Tuning a nanobody against lipid A deacylase

The starting design was a 119-residue nanobody that sat against strands and loops of a lipid A deacylase from Comamonadaceae. All structures and binding effects described here were predicted by a model, with nothing measured at the bench.

Target sequence: MLLSAFFAQRRPFALRTGGVLALLCLAGAQPALAQQPPAGAAADTPSVYLQAGRARGDTDGLTLGVTLPWRSFQHELWGGQLRGYWDVYVSRWSFDAAPGRSGHSTLLGVTPTLRYTPDQGRSPVFWEGGIGATYADKRYVTPDREFSTRFNFASHLGVGLQFGQRRQHELALRVQHVSNASIKKPNPGNNFVQLRYAMHF

Starting nanobody: EVQLVESGGGVVQPGGSLRLSCAASGFLFFLSAMSWVRQAPGKGPEWVSRITSDGEFTYYADSVKGRFTISRDNSKNTLYLQMNSLRPEDTALYYCARWLRFFGIDDSSSQGTLVTVSS

Modelled complex:
């Protein structure tokens, strides 16, 4: 009995990271799904996406957003293609505001994002990251943590897979950190693991 | 089909202890925060305790803080409530629930387990 509680309390965050790593490996191991479509197809068109994520303490986030590609930004890097886009979104965070009660915060965000697509843009697998800003309708406050500000920075890294006959579909796994960069205390930050489905049009 | 089956209730004298268990199935238990809720005779439901999906954080109602301990074993899909220093006012039907944070509600379809504290 005590041993069972001990194991439950001692489960490291790394076990969740193990699942993330496995998904990343699977995304990289599916080159056979990638027919040779035109380079940069997903990066050339806007998208709409739905995204779900979870942060420590069981804060859930649901996000709806759009991506707006940078038309003239294209660079070759390490045999691949680097492109960019604006990520503009609304997120709803659901968290425990007090014992027995939930709390919600709605955030608007804008994030310039760089995307790297290997094999001169022909790979169905991409990597991306960005740093941007969010603004919330109310401060994030839980029994264990609180943000001191409604304005915060959001940074992310992600890996994803494009699929479909025109590579119009995307599935991505992301980690996002949201904090005010210690401009005002307290600033515990939130680290989300996120799954995004996007459709380009 | 979410199923929650409680056990471990009974009759105990004031100052005694009981350990409640809740066996869960039909959902991804290790991704869900879980609660204990109780309903005393003639009263509405009262939230008792909550534990996060990984067990890292626990929360208690003021009426039970320091006397009750919530825990979970995700390998066995089982939630526990250790109840110590029981009082007559702890007499209630106890049931476990899945915390639906987005809606702010405790979701349960179980029958619960009765705890009676009387001399």
């Amino acid at each position: 009995m005590l041993l069972s509680a001990f194991f439950a309390q001692r489960r490291p965050f790394a076990l969740r990271t193990g699942g993330v790593l496995a998904l990343l490996c699977l995304a990289g191991a599916q080159p056979a799904l990638a027919q040779q479509p035109p380079a940069g197809a997903a990066a050339d068109t806007p998208s709409v996406y739905l995204q779900a994520g979870r942060a420590r303490g069981d804060t859930d986030g649901l996000t709806l957003g759009v991506t707006l590609p940078w038309r003239s930004f294209q660079h070759e890097l390490w045999g691949g293609q680097l492109r960019g886009y604006w990520d503009v979104y609304v997120s709803r965070w659901s968290f425990d505001a007090a014992p027995g009660r939930s709390g919600h915060s709605t955030l608007l965000g804008v994030t310039p994002t760089l995307r790297y697509t290997p094999d001169q843009g022909r790979s169905p697998v991409f990597w991306e990251g960005g740093i941007g800003a969010t603004y919330a309708d109310k401060r994030y406050v839980t029994p264990d943590r609180e943000f001191s500000t409604r304005f915060n920075f959001a940074s992310h890294l992600g890996v994803g897979l494009q699929f479909g006959q025109r590579r119009q579909h995307e599935l991505a796994l992301r980690v996002q950190h949201v904090s005010n960069a210690s401009i005002k205390k307290p600033n515990p930050g939130n680290n989300f693991v996120q799954l995004r489905y996007a459709m380009h049009f | 089909e979410v199923q929650l089956v409680e056990s471990g209730g009974g009759v105990v004298q004031p100052g005694g202890s009981l350990r409640l268990s809740c066996a869960a199935s039909g959902f991804l238990f290790f991704l869900s925060a879980m609660s204990w809720v109780r309903q005393a005779p003639g009263k509405g439901p009262e939230w008792v305790s909550r534990i996060t999906s990984d067990g890292e954080f626990t929360y208690y109602a003021d009426s039970v803080k320091g006397r009750f301990t919530i825990s979970r074993d995700n390998s066995k899909n089982t939630l526990y409530l250790q109840m110590n220093s029981l009082r007559p006012e702890d007499t209630a039907l106890y049931y476990c629930a899945r915390w639906l944070r987005f809606f702010g509600i405790d979701d349960s379809s179980s029958q619960g387990t009765l705890v009676t504290v009387s001399s």

Numbering runs sequentially along each chain and follows no antibody scheme. The binder's R101 formed salt bridges with target D58, D60 and D96, while its S53 hydrogen-bonded to D58 and its W99 to D96. Binder E56 paired with target R56, and binder W47 rested on target P99 and G100. Each mutant was compared with the parent, the best design up to that point, and every swap was in the binder.

1. E56Y/F57M/R101W replaced the partner of target R56, a ring lying against target R56, G57 and D144, and the arginine among the three aspartates. It was computed to be strongly unfavorable, with no reliable pose. Losing salt bridges at two sites probably contributed.

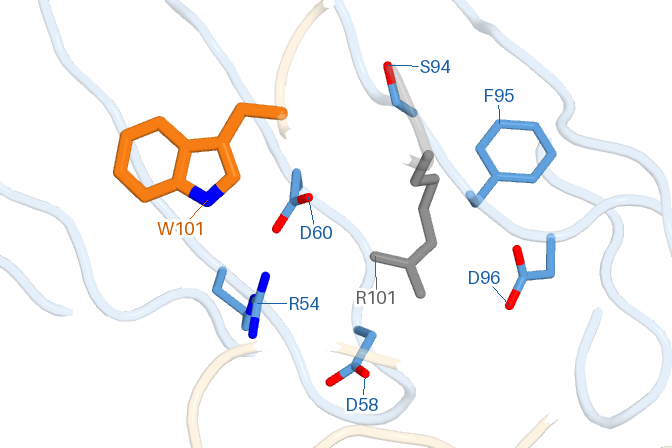
R101W near target D58, D60 and D96, with the old side chain gray, the new one orange and target residues blue. The close-ups each come from a single predicted structure, whose polar contacts are dashed; the discussion ignores those that don't recur across predictions.

2. T52H/W99R/F102E changed a threonine against target G57 and D58, the tryptophan bonded to target D96, and a phenylalanine whose backbone bonded to target H104. The computed effect was strongly unfavorable, and the binder's placement became uncertain. An arginine at 99 may have been repelled by target R101, which the tryptophan had touched.

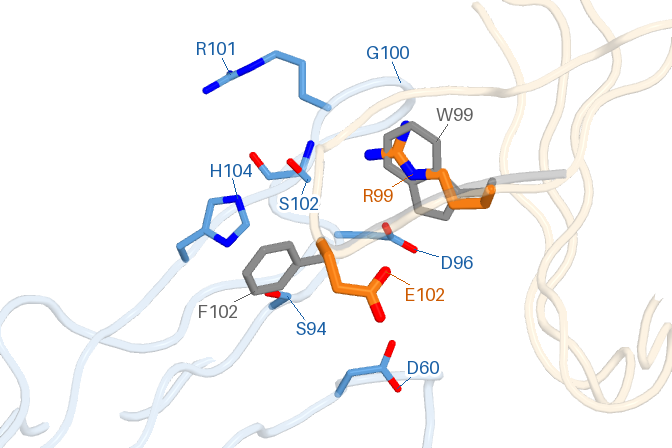
W99R and F102E with target D60, D96, R101 and H104.

3. R101K/F103L/G104D altered the bridging arginine and two residues that only grazed target S102. It was computed to be about neutral, so the parent stayed. In a shifted pose, binder K101 kept only the salt bridge to target D60, and binder D104 hydrogen-bonded to target S102. Binder W99 lost its bond to target D96. Gains and losses may have cancelled.

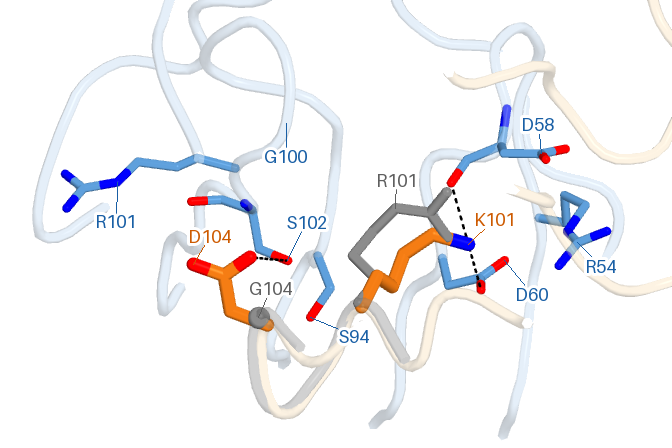
R101K and G104D with target D58, D60 and S102.

4. F57H/W99S/R101N changed the ring beside target R56 and both side chains bonded to target D96. This mutant was computed to be highly unfavorable and had no dependable pose. Serine and asparagine were perhaps too short to reach the aspartates.

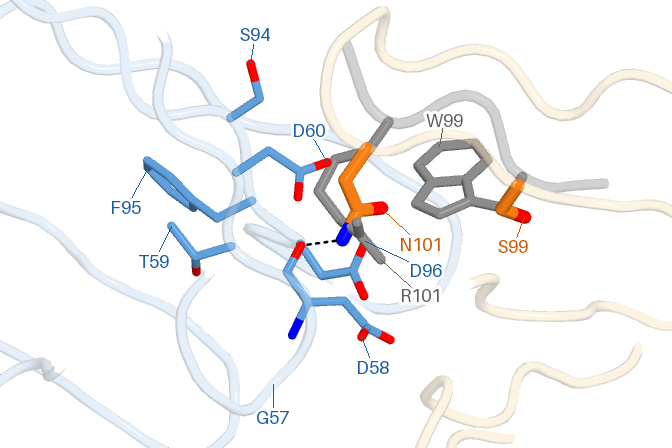
R101N and W99S with target D58, D60 and D96.

5. F57Y/R101Q/G104D added a hydroxyl to the ring by target R56, neutralized the bridging arginine and put an acid near target S102. The result was computed to be unfavorable, without a settled pose. Glutamine can hydrogen-bond, but it lacks the charge that the aspartates seemed to prefer.

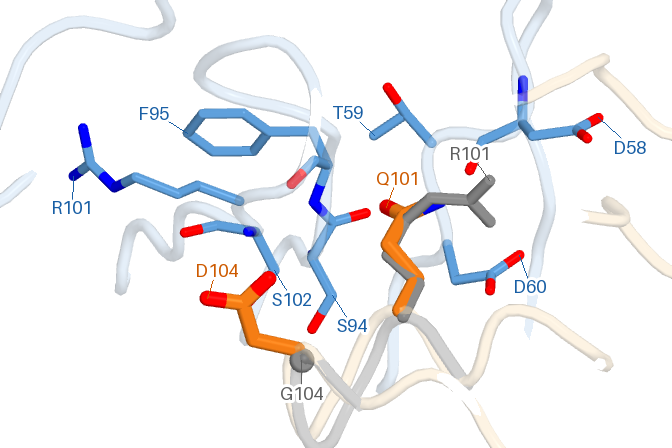
R101Q and G104D with target D58, D60 and S102.

6. R101P/G104D paired the same acid near target S102 with a proline in place of the bridging arginine. It was computed to be unfavorable, and no clear pose emerged. Proline removes the charge and restricts the backbone, either of which could have mattered.

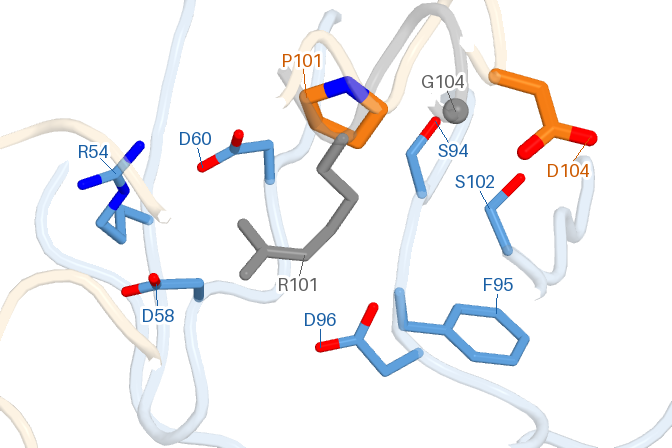
R101P and G104D with target D58, D96 and S102.

7. A33S/R101K/F103L changed an alanine that brushed target D58, the bridging arginine and a phenylalanine that brushed target S102. Computed to be favorable, it became the parent. Binder S33 gained a hydrogen bond to target D58, while L103 made no lasting contact. Binder K101 lay against target D58, S94 and F95, without salt bridges. The serine's bond is a plausible explanation, though the otherwise similar mutant 3 also differed at position 104.

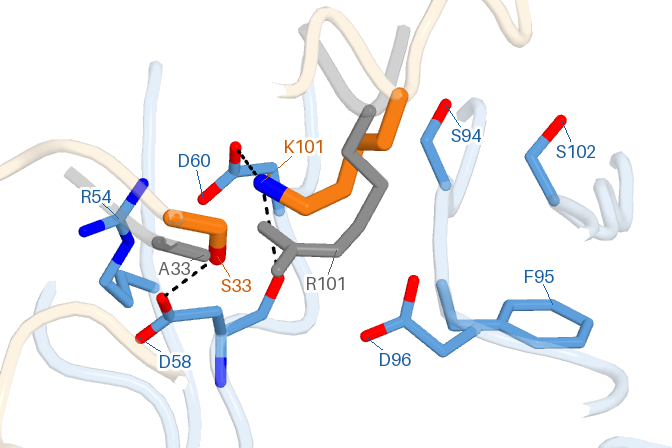
R101K and A33S with target D58, S94 and F95.

8. S33K/S53E/F102N replaced two serines bonded to target D58 and a ring against target D60 and S94. The combination was computed to be strongly unfavorable, leaving no trustworthy pose. Lysine may have crowded target D58 while glutamate repelled it.

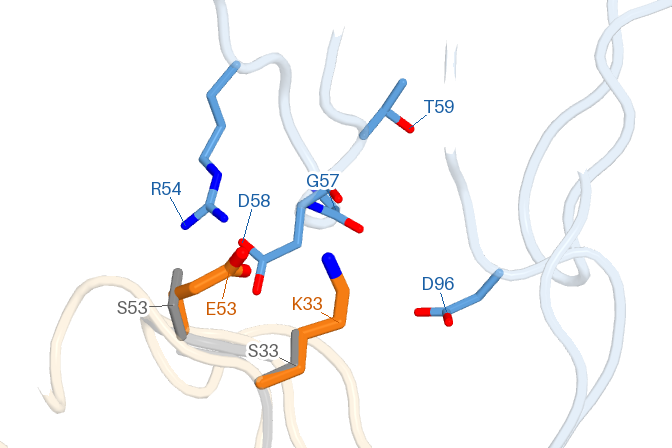
S33K and S53E with target R54 and D58.

9. L31F/D54N changed a leucine whose backbone bonded to target R54 and an aspartate close to target D58. The pair was computed to be favorable and was carried forward. The pose shifted, binder F31 kept the backbone bond, and binder N54 had no stable contact. Relief of repulsion between the two acids may explain the gain, although neither swap was tried alone.

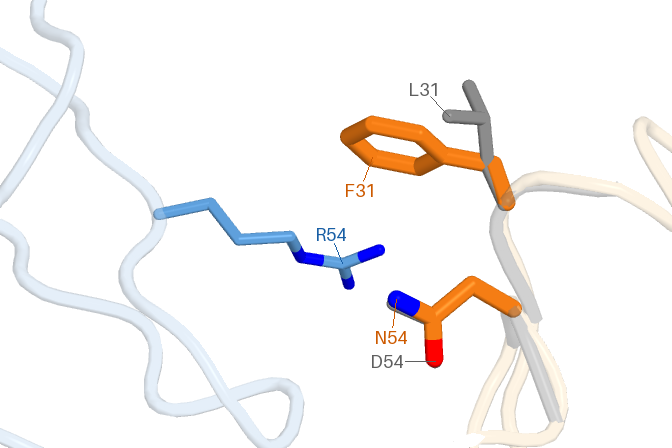
L31F and D54N with target R54.

10. R50D/G104D put acids in place of an arginine touching target G100 and the glycine near target S102. This was computed to be unfavorable. The pose moved, binder D50 sat near target D96, and binder W99 lost its bond to that aspartate. Binder D104 hardly reached the target, so the likely repulsion seemed to go uncompensated.

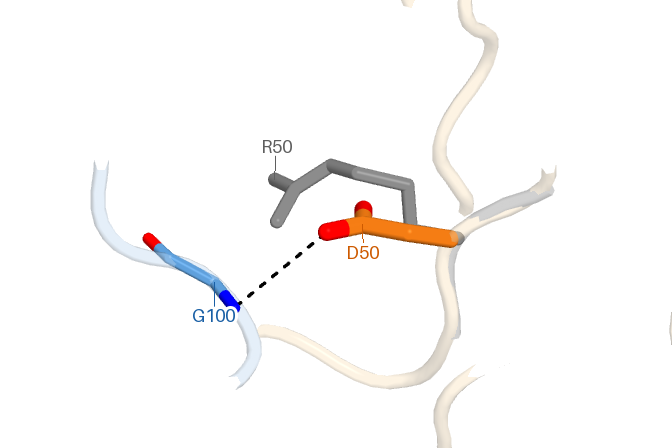
R50D with target G100.

11. F31E/S33H/F102Q altered the residue bonded to target R54, a serine bonded to target D58 and the ring on target D60 and S94. The computed outcome was heavily unfavorable, with the pose unresolved. Histidine may have been too large for position 33.

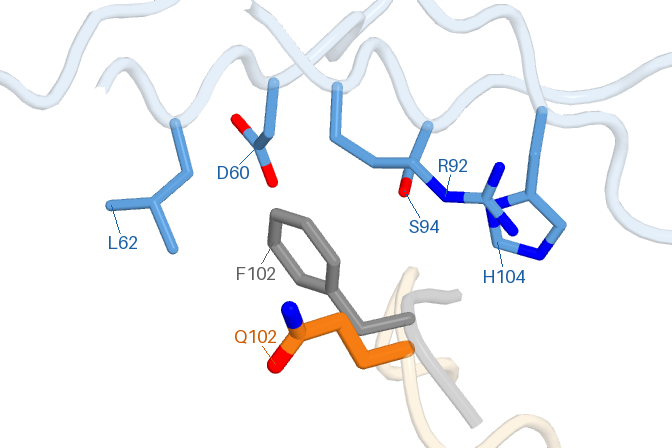
F102Q with target D60, L62, R92 and S94.

12. F31P/S33F/E56W changed the partners of target R54, D58 and R56, respectively. It was computed to be strongly unfavorable, and the binder could not be placed reliably. Bulk at 33 and removal of the acid at 56 were both plausible causes.

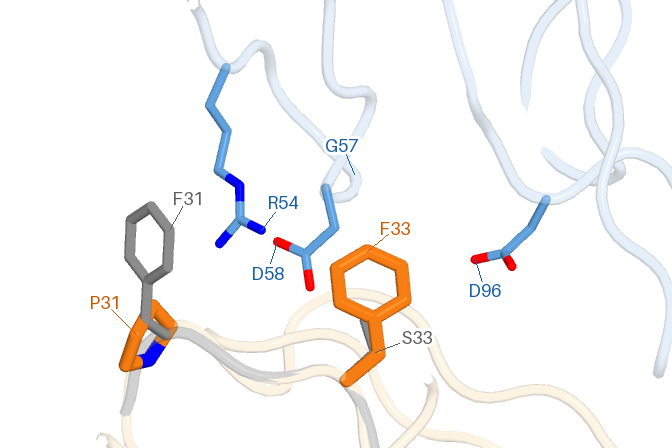
S33F and F31P with target R54 and D58.

13. F31V/S32F/G104Y replaced the residue bonded to target R54 and two that skimmed target D58 and S102. The mutant was computed to be strongly unfavorable. Binder V31 kept the backbone bond and Y104 gained a hydrogen bond to target H104. However, binder Y59 lost its bond to target D144, and binder W99 and K101 lost some packing, which perhaps outweighed the gains.

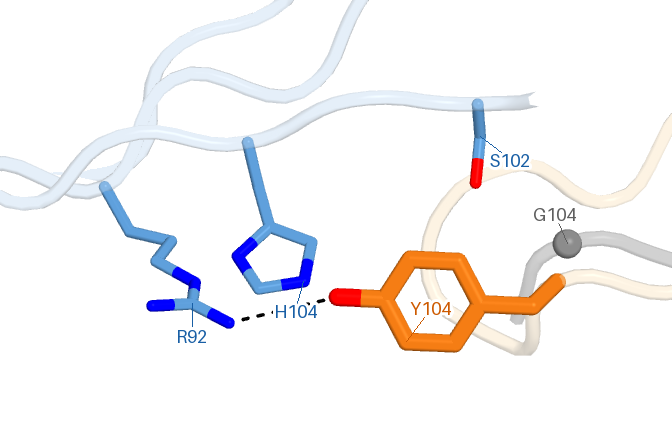
G104Y with target R92, S102 and H104.

14. S33A/T52I/E56Y removed a hydroxyl bonded to target D58, the threonine against target G57 and D58, and the acid paired with target R56. Together they were computed to be very unfavorable. Binder I52 preserved the packing in a shifted pose, but A33 and Y56 scarcely met the target. The missing hydrogen bond and salt bridge were the likely cost.

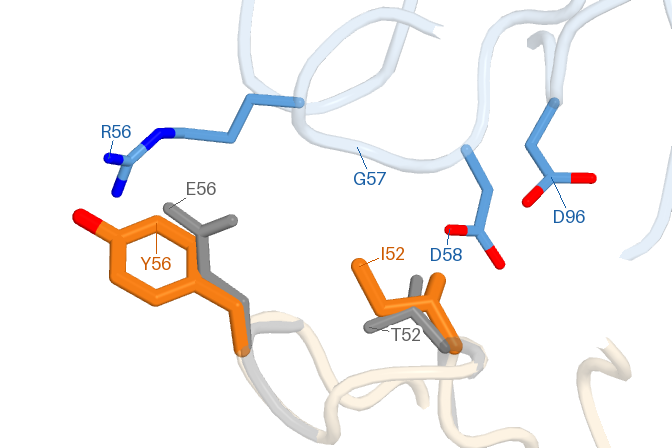
T52I and E56Y with target R56, G57 and D58.

15. T52Q/F57N changed that same threonine and the ring against target R56, G57 and D144. It was computed to be unfavorable. Binder Q52 added hydrogen bonds to target G57 and D96, but binder N57 made little contact and Y59 lost its bond to target D144. The new bonds apparently could not replace the ring's packing.

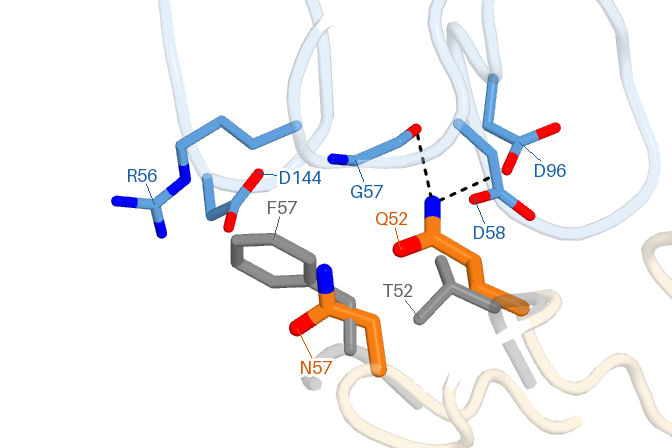
T52Q and F57N with target R56, G57, D96 and D144.

16. F31N/S53Y/K101L altered the partner of target R54 and two residues hydrogen-bonded to target D58. The swaps were computed to be strongly unfavorable and gave no credible pose. A bulky ring and a nonpolar leucine probably suited this acidic patch poorly.

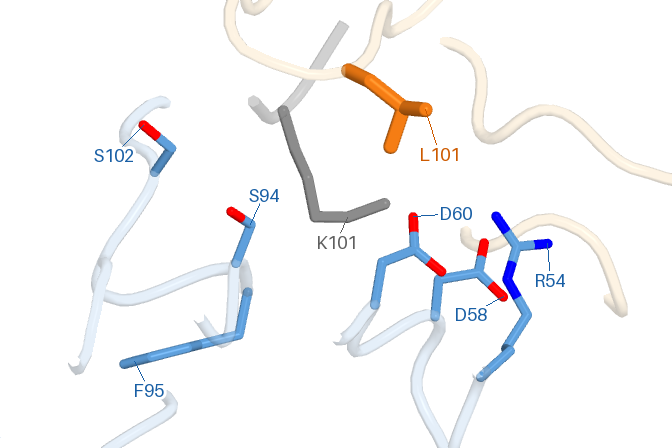
K101L with target D58, D60, S94 and F95.

17. F57Y/Y59R/G104A changed the ring on target R56, a tyrosine contacting target P143 and D144, and the glycine near target S102. The computed effect was unfavorable. In a shifted pose, binder Y57 hydrogen-bonded to target R56 and binder R59 formed a salt bridge with target D144. These contacts did not explain the result.

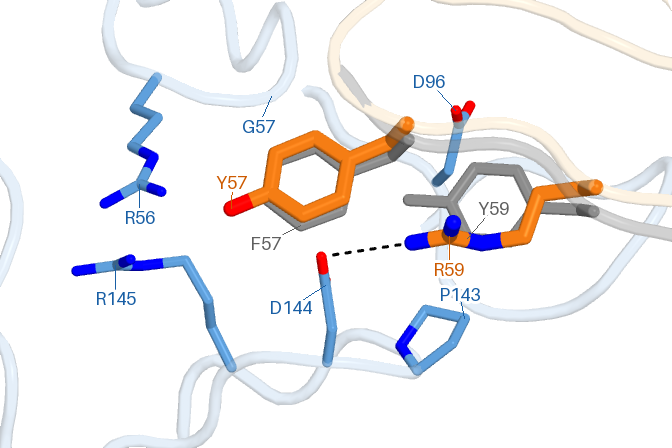
F57Y and Y59R with target R56, P143 and D144.

18. R50D/W99Y/G104D replaced the arginine on target G100, the tryptophan bonded to target D96 and the glycine near target S102. It was computed to be favorable and became the parent. The pose shifted, binder Y99 hydrogen-bonded to target D96 and S102, and binder D104 also bonded to S102. Binder K101 gained a salt bridge to target D96, although binder D50 sat near that acid too. Only W99Y separated this from mutant 10, so tyrosine made the difference in this background, probably by linking two target residues through its hydroxyl.

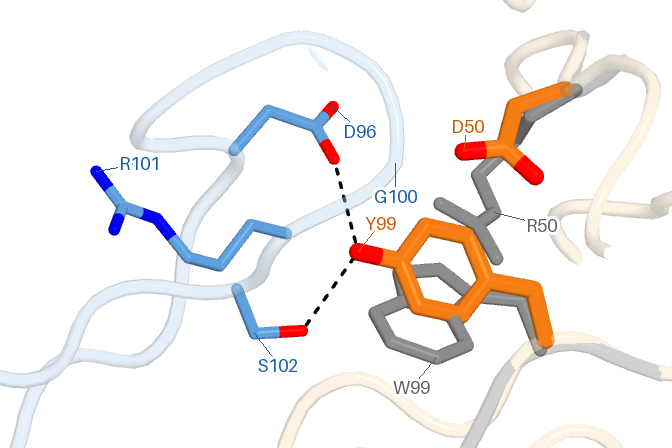
W99Y and R50D with target D96, G100 and S102.

Mutant 18 was the best design overall, carrying L31F/A33S/R50D/D54N/W99Y/R101K/F103L/G104D. It was computed to be far more favorable than the start, with a confidently predicted interface.

Final nanobody: EVQLVESGGGVVQPGGSLRLSCAASGFLFFFSSMSWVRQAPGKGPEWVSDITSNGEFTYYADSVKGRFTISRDNSKNTLYLQMNSLRPEDTALYYCARYLKFLDIDDSSSQGTLVTVSS

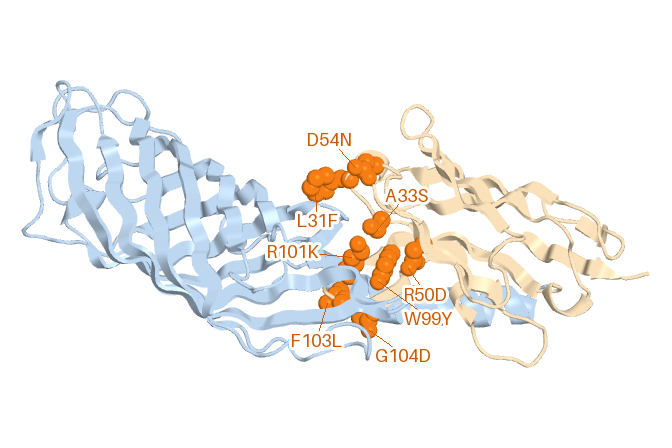
The final complex, with the target pale blue, the binder pale orange and side chains that differ from the start as orange spheres.

The predictions favored a binder organized around target D58 and D96. That meant small hydrogen-bond donors at binder positions 33 and 53, a long positive side chain at 101, and tyrosine at 99, which shared target S102 with an aspartate at 104. Around this core, the best design kept an acid at 56 for target R56, a neutral residue at 54, and aromatic packing from 47, 57, 59 and 102.

The predictions disfavored mutants with bulk at binder position 33 or 53, an uncharged residue at 101, an aromatic at 56, or a polar replacement for the ring at 102. Since the swaps came in groups, these preferences remain inferences. Extra hydrogen bonds at the edges often failed to improve predicted binding when existing contacts were lost along the way.